Shaping a nanobody to the surface of RimI

How does a protein grip a surface where arginines and acidic residues lie side by side, with only small patches of valine and proline between them? A charge that complements one neighbor may repel the next, and burying any charge means stripping away its water. This is the problem posed by a site of helices and a loop on the ribosomal protein S18 acetylase RimI, from the Terrabacteria group.

The target sequence is: MTTEPNTSTGIRFAVPDDAPTAARLQVEFAVEFDSPTPSREVLTPRFRALIADASAFVLFAGAPPEPQGYAVVTLRPTVYCDGPLAVLDELYVGPGLRGAGIGTALLEHAIAEVRRRGGGEMHINVDEDDVDARRFYERQGFVNIEPGTDYRMLCYIREL

Our starting nanobody is: EVQLVESGGGLVQAGGSLRLSCAASGFIFKDYDVYWYRQAPGKQRVVVASISSSGETLYSNSVKGRFTISRDNAKNTVYLQMNSLKPEDTAVYYCAADKENPEDGDVKEYWGQGTQVTVSS

Every structure and binding outcome here comes from computation, not experiment. Residues are numbered sequentially along each chain, without an antibody scheme. Each mutant is built on, and compared with, the best design so far, which we call the reference.

We begin in the nanobody's CDR3 loop, changing aspartate 106 to threonine. The predicted effect is positive, and this mutant becomes the reference. Aspartate forms a salt bridge with the target's Arg48, whereas threonine only grazes it. The contacts do not explain the gain, though shedding a charge from a very acidic loop may help.

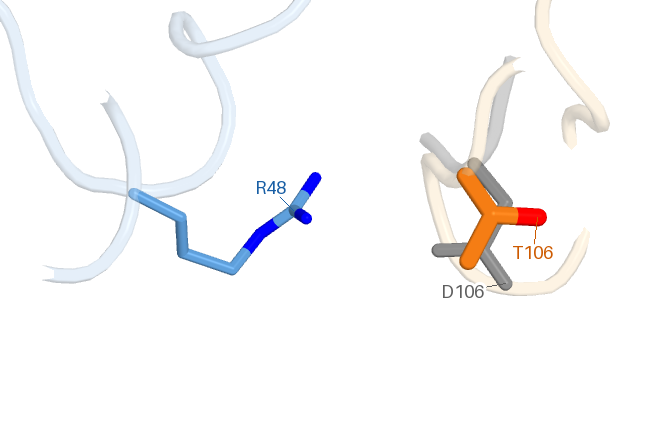
Aspartate 106 (gray) to threonine (orange), with the target's Arg48 in blue. Each close-up shows one of several predicted models, with close polar atoms joined by dashes; some don't hold up in repeat predictions, and the text doesn't count them.

Nearby, aspartate 104 to isoleucine is predicted to be deleterious. The aspartate just brushes RimI's Arg48; isoleucine finds no consistent partner, and the nanobody sits differently on the target. Perhaps this position matters through the shape of the loop.

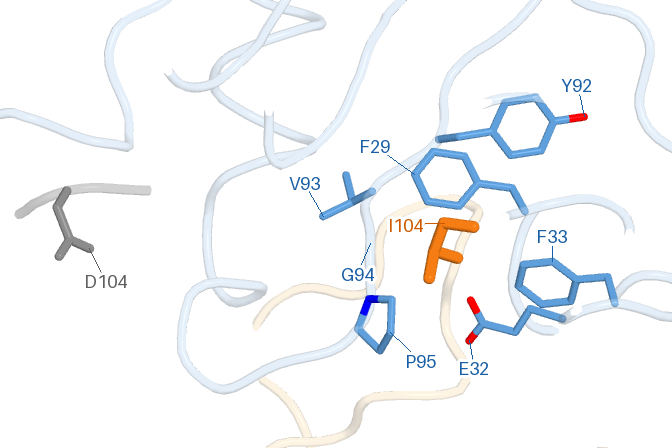
Aspartate 104 to isoleucine, overlaid near target residues including Phe29, Phe33 and Tyr92.

Changing valine 107 to histidine, also in CDR3, has a strongly negative predicted effect. Valine nestles against the target's Pro20, Arg40, Glu41 and Thr44, while the mutant cannot be placed reliably on RimI. A larger, polar ring probably fits this spot poorly.

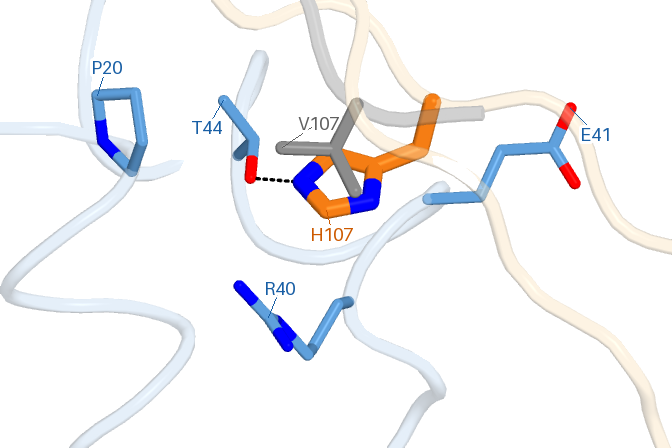
Valine 107 to histidine, among the target's Pro20, Arg40, Glu41 and Thr44.

Two residues along, glutamate 109 to histidine is predicted to be highly deleterious. Glutamate hydrogen-bonds to the target's Ser39 and lies against Glu41, despite their like charges. With histidine, no convincing complex emerges, suggesting that those contacts outweigh the repulsion.

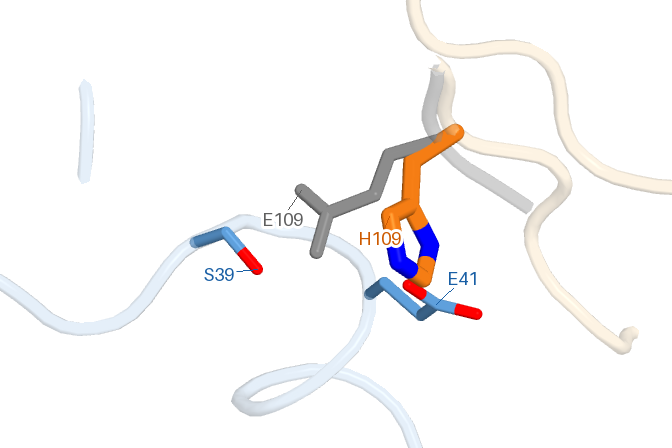
Glutamate 109 to histidine, overlaid beside the target's Ser39 and Glu41.

Next we shorten CDR3's glutamate 100 to aspartate, and the predicted effect is negative. Glutamate rests on RimI's Pro20; aspartate keeps no stable contact, and the binding arrangement shifts. Since the charge is unchanged, reach or loop geometry may be responsible in this background.

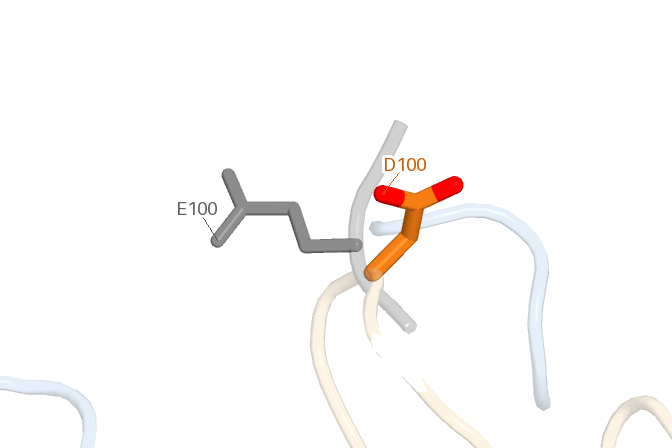
Glutamate 100 to aspartate, with no target residue drawn.

Valine 107 to threonine is predicted to be strongly deleterious. Valine's packing against the target's Pro20, Arg40, Glu41 and Thr44 gives way to an uncertain placement of the whole nanobody. Threonine has nearly valine's shape, with a hydroxyl replacing a methyl, so this result and the histidine one together point to a need for nonpolar character.

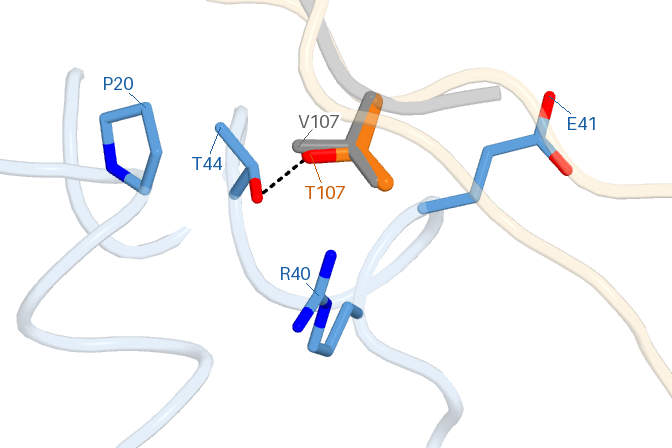
Valine 107 to threonine, with the target's Pro20, Arg40, Glu41 and Thr44.

Moving to CDR2, we change leucine 58 to isoleucine, with a negative predicted effect. Both side chains lie against RimI's Glu28 and Val31, so the contacts offer no explanation, although branching nearer the backbone could alter the fit.

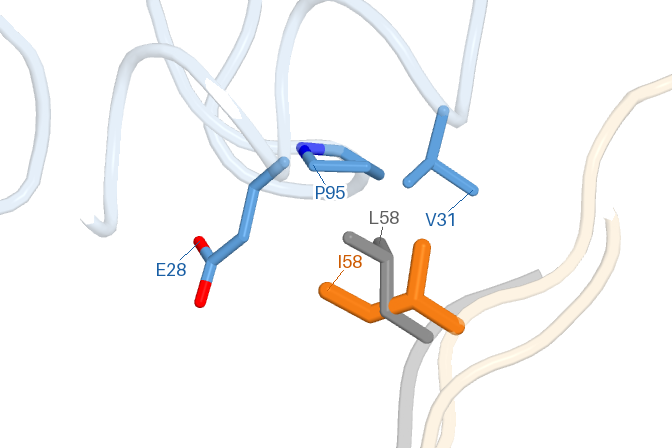
Leucine 58 to isoleucine, near the target's Glu28, Val31 and Pro95.

At the base of CDR3, aspartate 98 to tryptophan is predicted to be severely deleterious. Aspartate presses against the target's Arg40 and forms a salt bridge with it, whereas the mutant has no well-defined binding mode. The bulky indole may simply lack room.

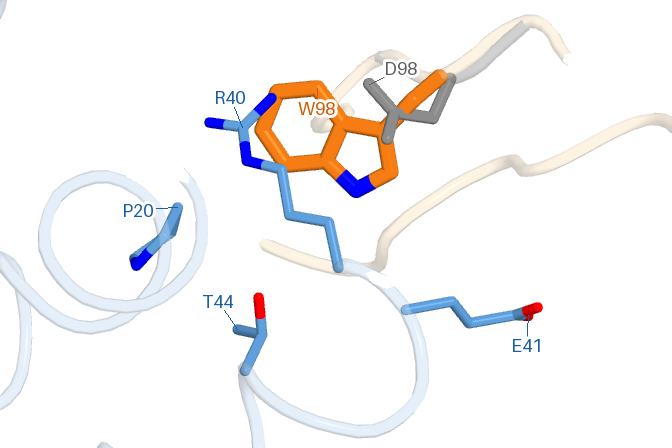
Aspartate 98 to tryptophan, overlaid near the target's Pro20, Arg40, Glu41 and Thr44.

For leucine 58 to lysine, the predicted effect is negative. Lysine still touches RimI's Glu28 but forms no salt bridge with it, and leucine's contact with Val31 is lost. Opposite charges do not necessarily pair just because they are close.

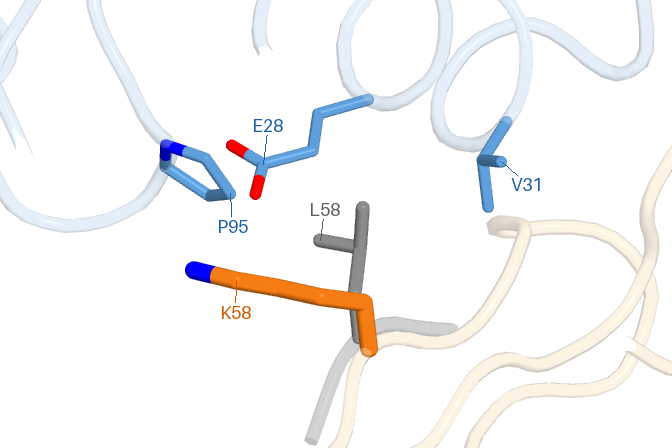
Leucine 58 to lysine, near the target's Glu28, Val31 and Pro95.

In CDR1, aspartate 33 to proline has a large negative predicted effect. The aspartate makes a salt bridge to the target's Arg40, and the mutant yields no trustworthy complex. Proline both removes the charge and constrains the backbone, and either could be to blame.

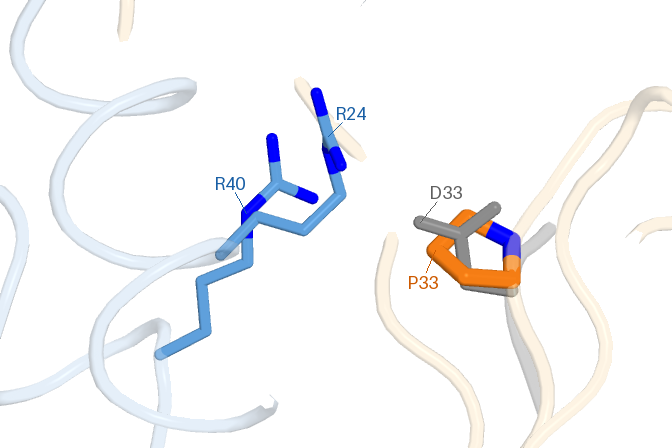
Aspartate 33 to proline, beside the target's Arg24 and Arg40.

Changing aspartate 98 to alanine is predicted to be beneficial, so Ala98 joins Thr106 in the reference. The salt bridge to RimI's Arg40 gives way to a light touch, but the nanobody's Tyr35 now packs against that arginine and hydrogen-bonds to it, and its Glu109 bonds to the arginine's backbone. Meanwhile, Leu58 loses contact with the target's Val31. A small residue seems to let other partners close around Arg40, which also fits the tryptophan result.

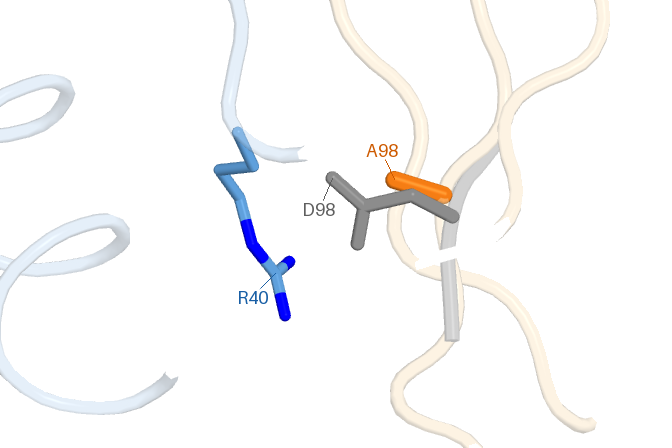
Aspartate 98 to alanine, beside the target's Arg40.

With leucine 58 to tryptophan, the predicted effect is strongly negative. Leucine now leans only on the target's Glu28, yet replacing it with the large ring leaves no reliable docking. All three replacements fare worse, suggesting that leucine's particular size and shape suit this position.

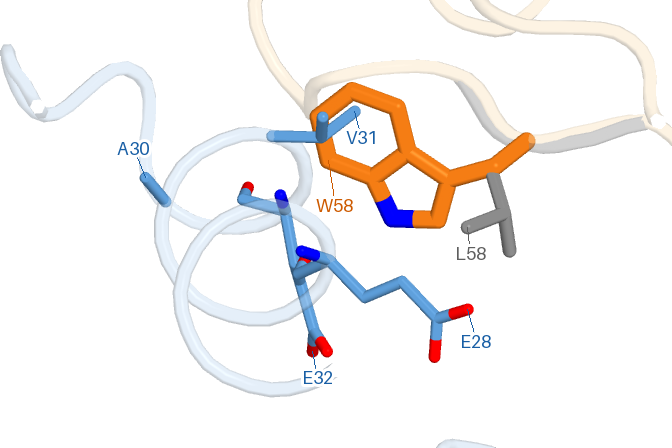
Leucine 58 to tryptophan, overlaid near the target's Glu28, Ala30, Val31 and Glu32.

We revisit glutamate 100 to aspartate, now alongside Ala98, and it is predicted to be neutral. Aspartate keeps the contact with RimI's Pro20 and adds salt bridges to Arg24 and Arg40, while the nanobody's Glu109 loses a backbone hydrogen bond with the target's Glu41. These changes may offset one another, and the reference stands. The same substitution can evidently fare differently in a new background.

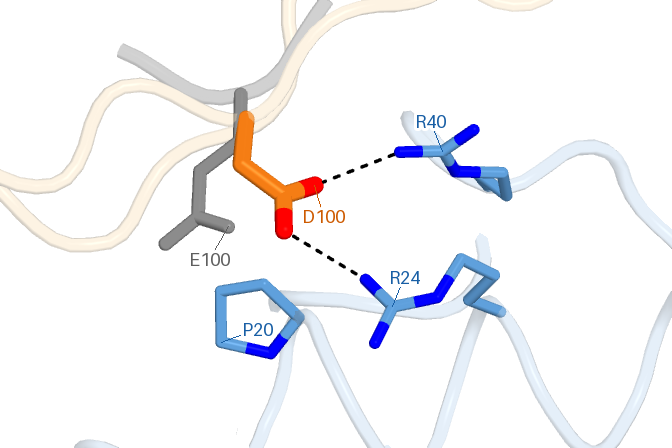
Glutamate 100 to aspartate, with the target's Pro20, Arg24 and Arg40.

Glutamate 100 to threonine is also predicted to be neutral, so glutamate stays. Threonine preserves the packing on the target's Pro20 and hydrogen-bonds to Arg40, but the same Glu109 bond disappears. A negative charge here appears dispensable in this background.

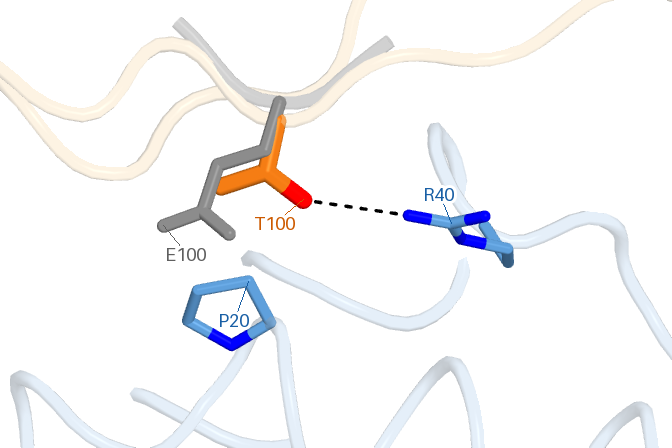
Glutamate 100 to threonine, with the target's Pro20 and Arg40.

Further along CDR3, glycine 105 to tyrosine has a positive predicted effect and is carried forward. The backbone hydrogen bond with RimI's Arg48 survives, and the new ring lies against Asp17 and Pro20. The gain plausibly comes from covering target surface that glycine cannot reach.

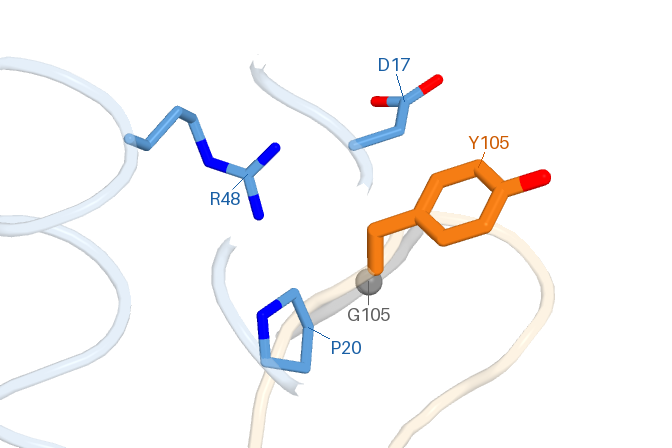
Glycine 105 to tyrosine, with the target's Asp17, Pro20 and Arg48.

In CDR1, tyrosine 35 to phenylalanine is predicted to be deleterious. The ring still meets the target's Arg40, but loses its hydrogen bond there and its contact with Val27. The nanobody's Ala98 also parts from Arg40, although Leu58 regains the target's Val31. The hydroxyl probably helps hold both ring and arginine in place.

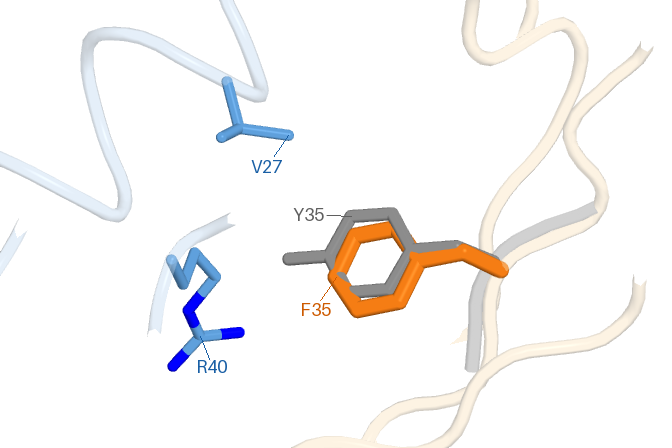
Tyrosine 35 to phenylalanine, beside the target's Val27 and Arg40.

The best design therefore combines aspartate 98 to alanine, glycine 105 to tyrosine and aspartate 106 to threonine. Its interface is modelled with confidence, and its predicted binding is far better than that of the starting nanobody.

Its sequence is: EVQLVESGGGLVQAGGSLRLSCAASGFIFKDYDVYWYRQAPGKQRVVVASISSSGETLYSNSVKGRFTISRDNAKNTVYLQMNSLKPEDTAVYYCAAAKENPEDYTVKEYWGQGTQVTVSS

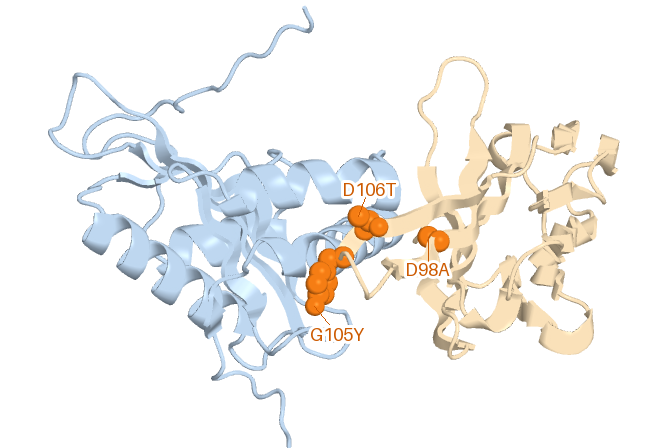
The whole complex, with RimI in pale blue, the nanobody in pale orange, and its Ala98, Tyr105 and Thr106 side chains as orange spheres.

What, then, does RimI want from a binder? The predictions favor surrounding its Arg40 with varied partners from the nanobody: an aspartate at 33, a tyrosine with its hydroxyl at 35, a compact nonpolar valine at 107, and a small residue at 98 to leave room. They favor glutamate at 109, bonding to the target's Ser39 and nearby backbone, and tyrosine at 105, covering the target's Asp17 and Pro20. Glu100 forms a salt bridge with Arg40 in the best design, though aspartate and threonine do about as well when tried with Ala98.

Elsewhere, leucine is preferred at 58. Framework residues 44, 46, 47 and 60 to 62 meet the target between Val31 and Pro36, but their preferences are untested. The predictions argue against bulky rings at 58 and 98, polar residues at 107, proline at 33, isoleucine at 104 and histidine at 109. They also caution against preserving every salt bridge, since two of the three beneficial substitutions give one up.